Biochemist: The target is a bacterial ACT domain-containing protein: MKLKQIVISIENSPTRLYNVIKAMGDAGINLRALNLVDTGAFGQLRLLVSDTAKARRILMEMSIPAFVNEVVATEIPDEPGSLANVMLPLLKAGIRIEFMYAYIGSSAGSAVMIFCFSDNDRAIEVLKENGIRILDATIFDIRE

The starting nanobody, numbered sequentially along its chain, is: EVQLVESGGGLVQAGGSLRLSCVASGITSSLKNMAWYRQPPGNERDWVATIDDEGTGYADSVKGRFTVSRDNAKNTLYLQMNSLEPEDTATYYCWDFDRQIWGQGTLVTVSS

Backbone model:
């Protein structure tokens, strides 16, 4: 029930970012979701891609160390207050959100959010107990 | 305060072996996304190896000779270096990707 996300450290350089994105496309790898964090001191690019192992190999061939982290995908009704309804049981359980971002290509009436929690396994349990749907790699057509 | 301290560097003859250690102190969670880098004299810092929960990766110049591992019970990252060559001479650094911290480095000198 967890997805594999690639994360890399990028210098605050438009050229580095472009070269990574171009290399993924040239290799036939689709970007399913992404998030760029730039704190001024460092930058991180987080990627959910159609072929995780292949993407990791390409990045390492470019001498860019690529790490794989686990994330949780949730389906959230596209209605006012829906995200807060998902967050409340997590807050009550003392589970923090380390980061989150939206999935590209949501279906009608629903949004898909990608989360990394302070405790992903416990978060999954809390979400399921509260009727929140968790999506896996087969739904996203991701080869892991 | 979290700190990384490398050790195990020194002078070694070509063809020899060394094992580097990187001990993390001041952490409350296990090591996850870790890497080794090296800086040859007068050159830029180069990636050597990575380790995470999904496996390891190596630069082409060290594949088959170097092995990265970690022991989360001891909060320690290791680099086993075999069949050392003079071009492996460098200061070796460990890097914690998630915490964005570097160790102080340990010097490895490989003589002919």

Structural biologist: All structures and binding effects here are computed from modelled interfaces, not measured.

Biochemist: The first candidate changes the binder's CDR2: isoleucine 51 to valine, aspartate 52 to glutamate and glycine 55 to tyrosine. Ile51 and Gly55 graze the target's Phe67 and Arg56, respectively. Asp52 forms a salt bridge with Arg56, rests against Phe67 and hydrogen-bonds to the Val68 backbone. Is binding diminished?

Structural biologist: Yes, the predicted loss is large, and no reliable pose emerges. Glutamate keeps the charge, but its extra length may misplace it.

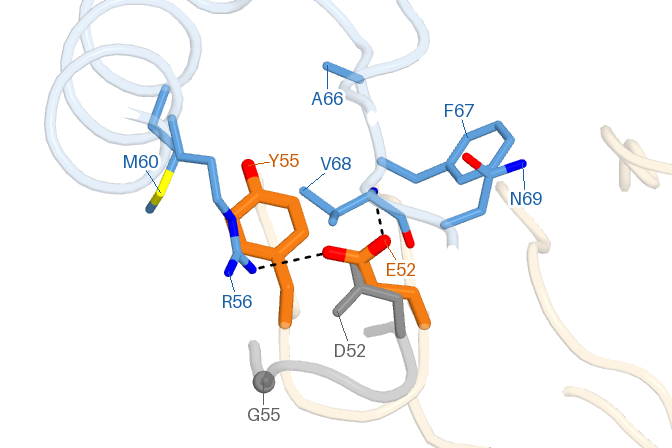
Aspartate 52 to glutamate and glycine 55 to tyrosine near the target's Arg56, Phe67 and Val68, with old side chains gray, new ones orange and target residues blue. Dashes in these pictures mark polar contacts in a single prediction; a bond that most other predictions lack is treated as absent in the text.

Biochemist: Explain the effect of asparagine 33 to phenylalanine, isoleucine 51 to lysine and glycine 57 to tyrosine. Asn33, in CDR1, contacts the target's Phe67 and hydrogen-bonds to Asn69; Gly57 brushes Met60.

Structural biologist: They severely impair predicted binding, leaving the pose uncertain. Phenylalanine cannot make that hydrogen bond, though any of the three could be responsible.

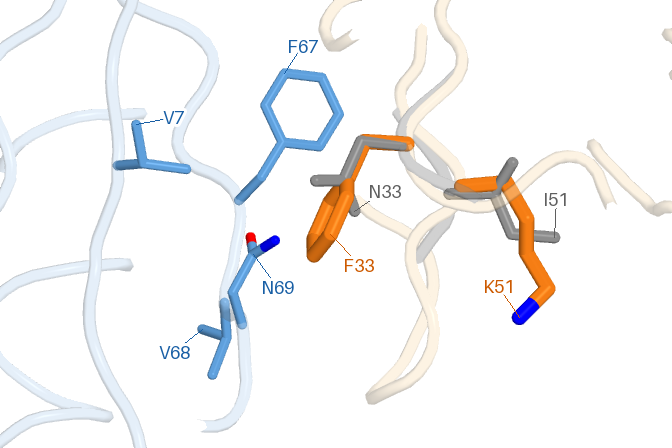
Asparagine 33 to phenylalanine and isoleucine 51 to lysine, overlaid on the parent's pose near the target's Phe67 and Asn69.

Biochemist: Tell me whether asparagine 33 to serine with glycine 55 to asparagine, at those same contacts, gains or loses affinity.

Structural biologist: It loses much predicted affinity and has no dependable pose. Serine may be too short to reach the target's Asn69, or the loop may need glycine's flexibility.

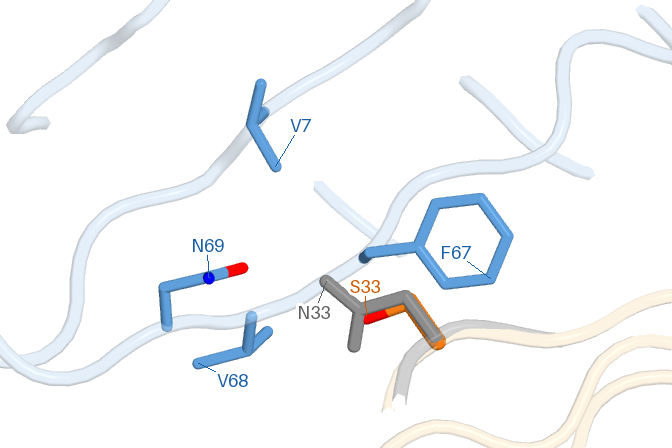
Asparagine 33 to serine, overlaid on the parent's pose beside the target's Phe67 and Asn69.

Biochemist: Next come asparagine 33 to tyrosine, aspartate 52 to asparagine and tryptophan 95 to isoleucine. Trp95, in CDR3, lies against the target's Ser9. Is binding diminished?

Structural biologist: Yes, sharply in the prediction, with no trustworthy placement. Losing the charge that pairs with the target's Arg56 may contribute.

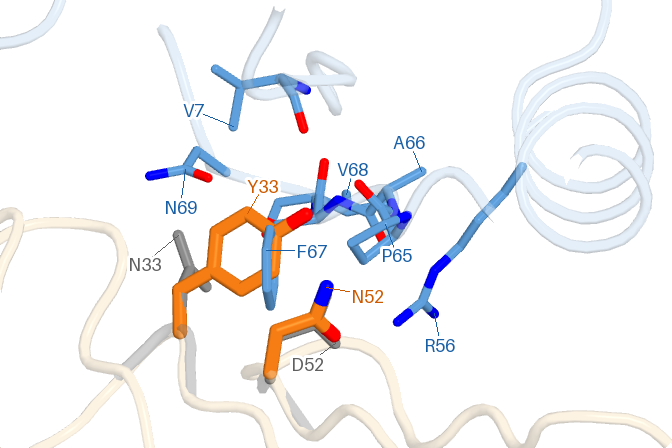
Asparagine 33 to tyrosine and aspartate 52 to asparagine, overlaid on the parent's pose near the target's Arg56 and Asn69.

Biochemist: What do asparagine 33 to glutamine and phenylalanine 97 to proline do? Phe97, in CDR3, covers the target's Val7, Ile8, Ser9, Gln44 and Phe67.

Structural biologist: They impair predicted binding. The pose shifts, Gln33 bonds to the target's Val68 backbone instead of Asn69, and Pro97 retains only Phe67. The binder's Asp52 loses its backbone bond and Glu54 its salt bridge to the target's Lys4, which probably adds to the cost.

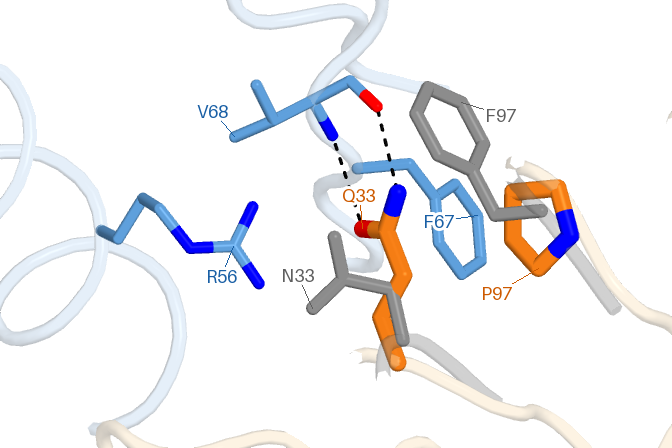
Phenylalanine 97 to proline and asparagine 33 to glutamine, with the parent overlaid on the new pose, near the target's Phe67 and Val68.

Biochemist: Do asparagine 33 to lysine, methionine 34 to proline and phenylalanine 97 to aspartate gain or lose affinity? Met34 only skims the target's Phe67.

Structural biologist: Predicted affinity falls steeply, and no pose is convincing. New charges beside the target's Phe67, or a backbone distorted by proline, could explain it.

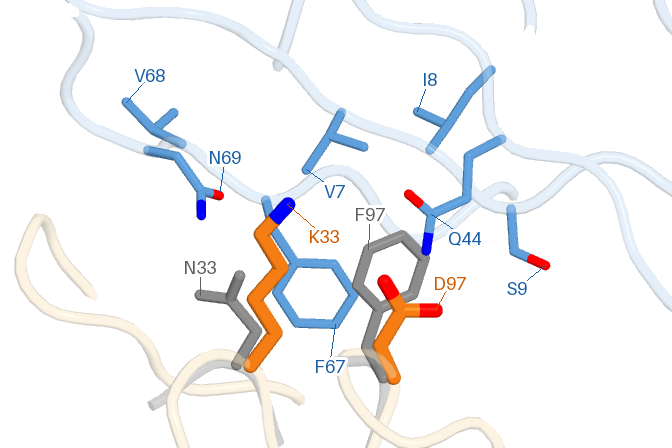
Phenylalanine 97 to aspartate and asparagine 33 to lysine, overlaid on the parent's pose near the target's Ser9 and Phe67.

Biochemist: Take glutamate 54 to phenylalanine with phenylalanine 97 to asparagine. Glu54, in CDR2, pairs with the target's Lys4 and touches Val68. Is binding diminished?

Structural biologist: No, it is predicted to be enhanced, and this becomes the parent. Phe54 lies against the target's Lys4, Val68 and Glu70. Asn97 still touches Phe67, hydrogen-bonds to Ser9 and uses its backbone to bond to Gln44. The binder's Gln100 gains bonds to the target's Ser9 and Thr39. This polar patch may suit an amide, but the substitutions share the credit.

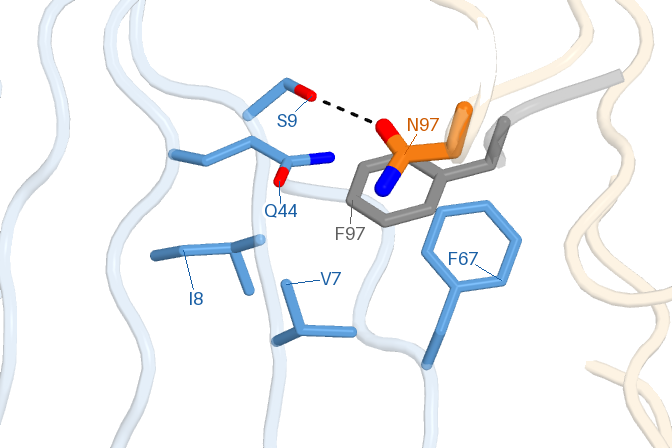
Phenylalanine 97 to asparagine among the target's Ser9, Gln44 and Phe67.

Biochemist: Explain what phenylalanine 54 to aspartate does, replacing that ring.

Structural biologist: It impairs predicted binding, despite salt bridges to the target's Lys4 and Arg56. Contact with Glu70 goes, as does the bond from the binder's Asn97 to the target's Ser9. Packing seems worth more here than exposed charge pairs.

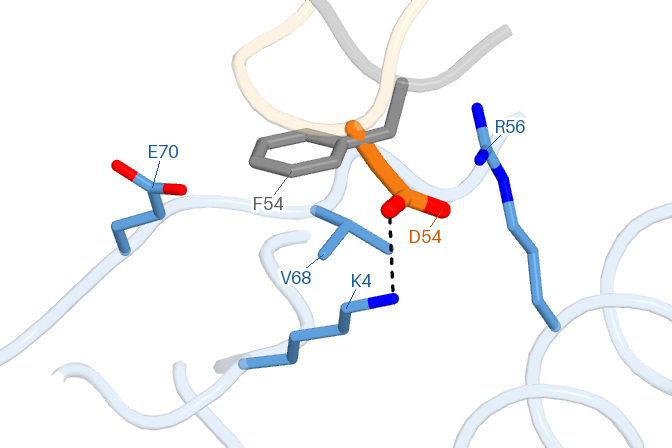
Phenylalanine 54 to aspartate near the target's Lys4, Arg56 and Val68.

Biochemist: Does phenylalanine 54 to tryptophan with glycine 57 to arginine gain or lose affinity? Gly57 sits just within reach of the target's Met60.

Structural biologist: It loses heavily in the prediction. Trp54 leaves the target's Glu70 and reaches Thr52, Ala53 and Arg56, while the binder's Arg57 also presses on Arg56. Repulsion between the arginines is plausible, though the larger ring may matter too.

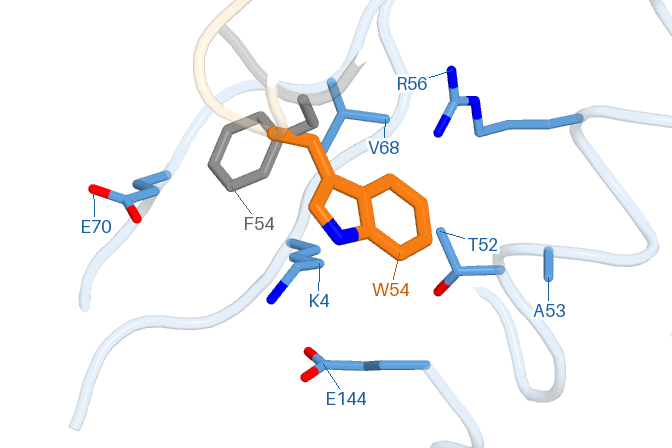
Phenylalanine 54 to tryptophan near the target's Lys4, Thr52, Ala53, Arg56 and Val68.

Biochemist: Aspartate 98, in CDR3, grazes the target's Gln44. Does aspartate 98 to serine diminish binding?

Structural biologist: No, predicted binding is about the same, so the parent stays. Ser98 makes no lasting contact, and the binder's Gln100 loses its bond to the target's Ser9. The position looks peripheral.

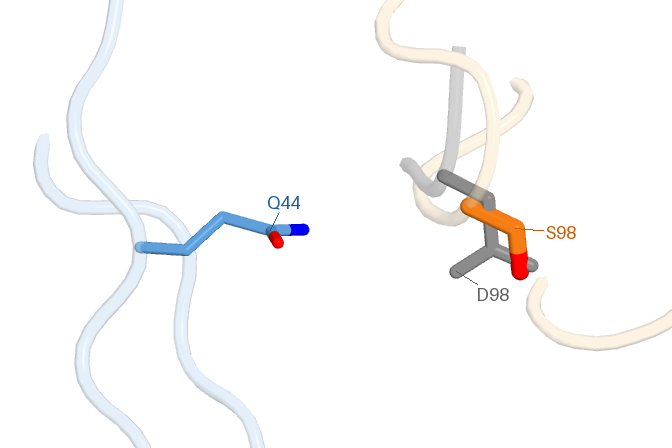
Aspartate 98 to serine beside the target's Gln44.

Biochemist: What about asparagine 33 to tryptophan with glutamine 100 to asparagine? The old residues hydrogen-bond to the target's Asn69, and to Ser9 and Thr39, respectively.

Structural biologist: Modelled binding is greatly impaired, without a credible pose. Tryptophan may crowd the site, and the shorter amide may fall short of its partners.

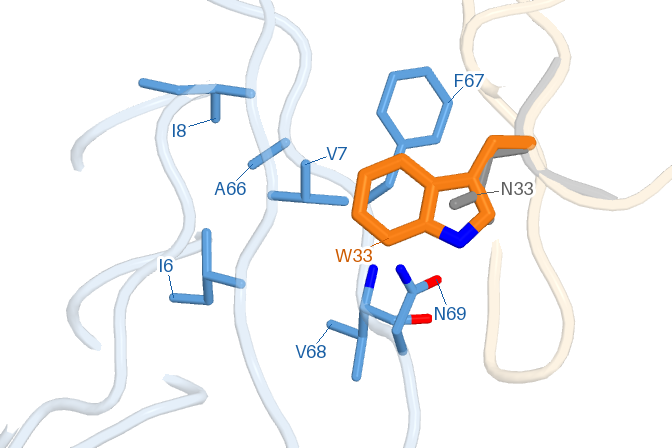
Asparagine 33 to tryptophan, overlaid on the parent's pose near the target's Val7, Phe67 and Asn69.

Biochemist: Threonine 50, in CDR2, touches the target's Pro65 and Phe67. Does threonine 50 to phenylalanine gain or lose affinity?

Structural biologist: It gains predicted affinity and becomes the parent. The ring keeps those contacts and adds the target's Met60, probably covering this hydrophobic patch better. The binder's Trp95 also meets the target's Phe42.

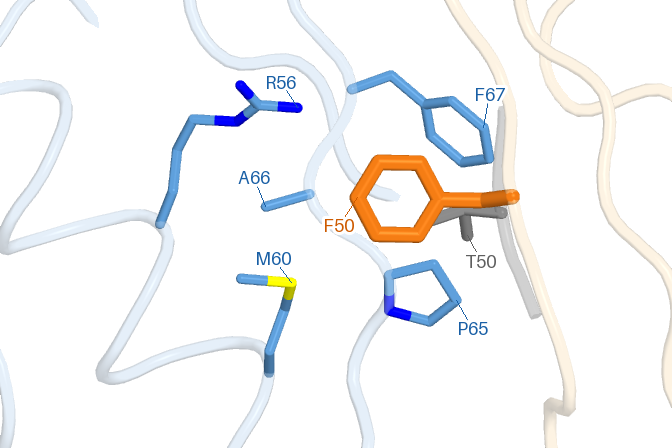
Threonine 50 to phenylalanine against the target's Met60, Pro65 and Phe67.

Biochemist: Now phenylalanine 54 to aspartate comes with glutamine 100 to lysine. Gln100 touches the target's Phe42 besides bonding to Ser9 and Thr39. Is binding diminished?

Structural biologist: Yes, greatly in the model, and the pose is unresolved. Asp54 was already unfavorable alone; lysine may add a charge without a partner.

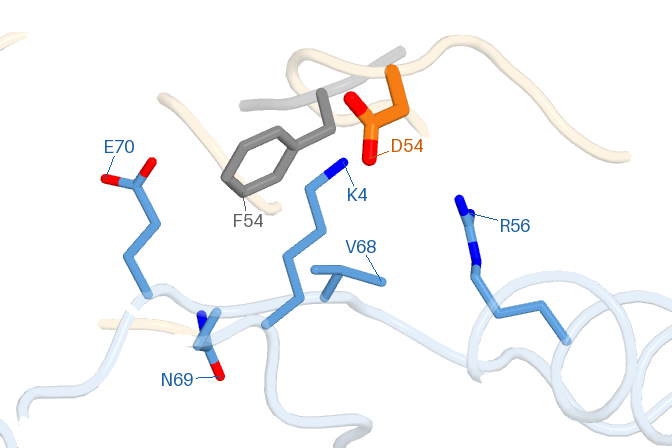
Phenylalanine 54 to aspartate near the target's Lys4, Val68 and Glu70.

Biochemist: Explain what lysine 32 to arginine does. Lys32, in CDR1, has no stable target contact.

Structural biologist: It leaves predicted binding essentially unchanged, and is not kept. Arg32 only brushes the target's Asn69, Glu98 and Cys116, apparently too lightly to matter.

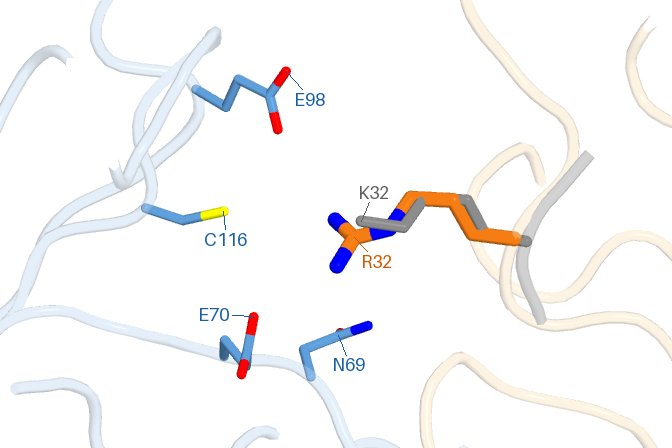
Lysine 32 to arginine near the target's Asn69, Glu98 and Cys116.

Biochemist: Do asparagine 33 to valine, alanine 35 to tyrosine and phenylalanine 54 to aspartate gain or lose affinity? Ala35 lightly touches the target's Phe67.

Structural biologist: The predicted loss is large, with no reliable pose. Beyond the Asp54 penalty, valine gives up a hydrogen bond and tyrosine may not fit.

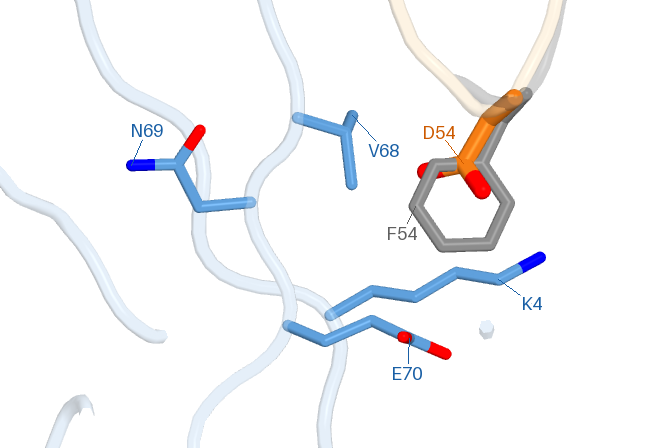
Phenylalanine 54 to aspartate, overlaid on the parent's pose near the target's Lys4, Val68 and Glu70.

Biochemist: Does tryptophan 95 to leucine, replacing the ring against the target's Phe42, diminish binding?

Structural biologist: Yes, predicted binding weakens. Leu95 holds no lasting contact, and the binder's Trp47 and Gln100 lose the target's Met60 and Thr39, respectively. Leucine is probably too small to span the gap.

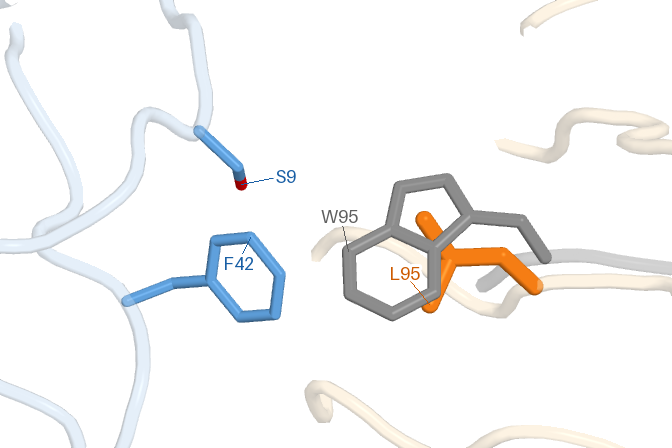
Tryptophan 95 to leucine near the target's Ser9 and Phe42.

Biochemist: What do phenylalanine 50 to leucine and aspartate 52 to serine do? Phe50 covers the hydrophobic patch, while Asp52 holds the target's Arg56 and Val68 backbone.

Structural biologist: They impair predicted binding. Leu50 trades the target's Met60 for Ala66, and Ser52 loses both polar links, merely grazing Phe67. Either loss could account for it.

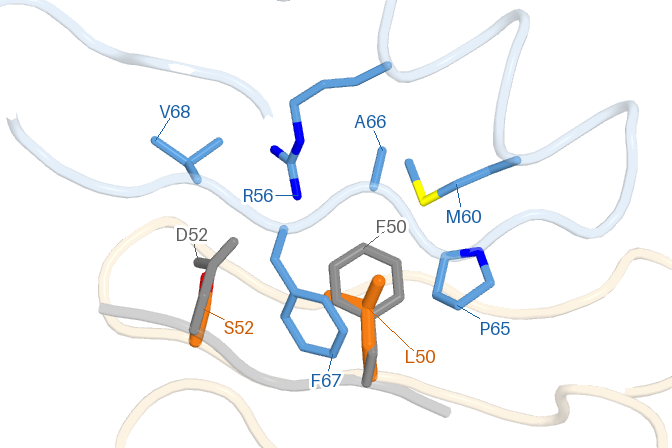
Phenylalanine 50 to leucine and aspartate 52 to serine near the target's Arg56, Met60 and Phe67.

Biochemist: Do aspartate 53 to asparagine, glycine 57 to alanine and glutamine 100 to methionine gain or lose affinity? Asp53 and Gly57 now lack steady contacts; Gln100 engages the target's Ser9, Thr39 and Phe42.

Structural biologist: Predicted affinity rises, and all three are kept. Asn53 makes no steady contact, Ala57 skims the target's Met60, and Met100 rests on Thr39 without glutamine's hydrogen bonds. The binder's Phe50 adds the target's Ala66, and Asp52 touches Phe67. Snugger packing may help, but the contacts don't clearly explain the gain.

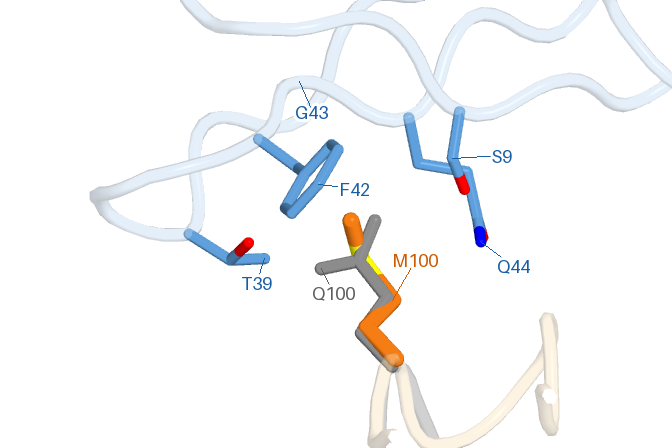
Glutamine 100 to methionine near the target's Ser9, Thr39 and Phe42.

Biochemist: Which design is best overall?

Structural biologist: That last candidate, with a confident modelled interface and far better predicted binding than the start: EVQLVESGGGLVQAGGSLRLSCVASGITSSLKNMAWYRQPPGNERDWVAFIDNFGTAYADSVKGRFTVSRDNAKNTLYLQMNSLEPEDTATYYCWDNDRMIWGQGTLVTVSS

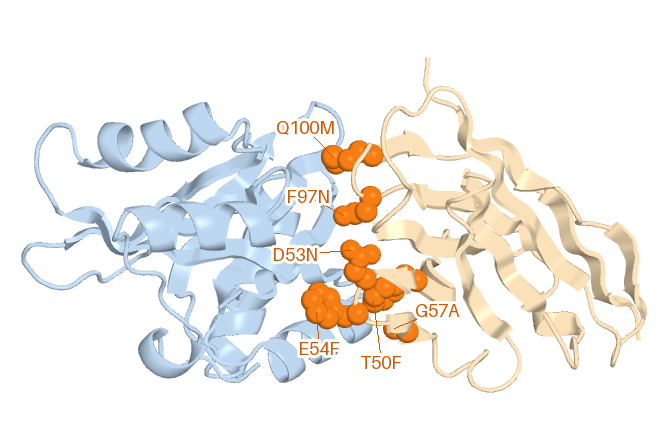
The final complex, with the target pale blue, the binder pale orange and side chains that differ from the start as orange spheres.

Biochemist: What does this target want from a binder?

Structural biologist: The predictions favor aromatic cover for its Met60 and Ser63-to-Phe67 stretch, supplied by the binder's Phe50 and framework Trp47 and Tyr37. They also favor the binder's Phe54 against the target's Lys4, Val68 and Glu70, and Trp95 against Phe42.

Short polar side chains complete the interface: the binder's Asn33 bonds to the target's Asn69, Asp46 to Ser63, Asp52 to Arg56 and the Val68 backbone, and Asn97 to Ser9. Methionine suits binder position 100 in combination, while the substitutions at 32 and 98 matter little.

The predictions disfavor aspartate at binder position 54 and leucine at 95. Every candidate that replaces Asn33 or Asp52, or puts a bulky residue at 57, also fares worse, though always alongside other substitutions.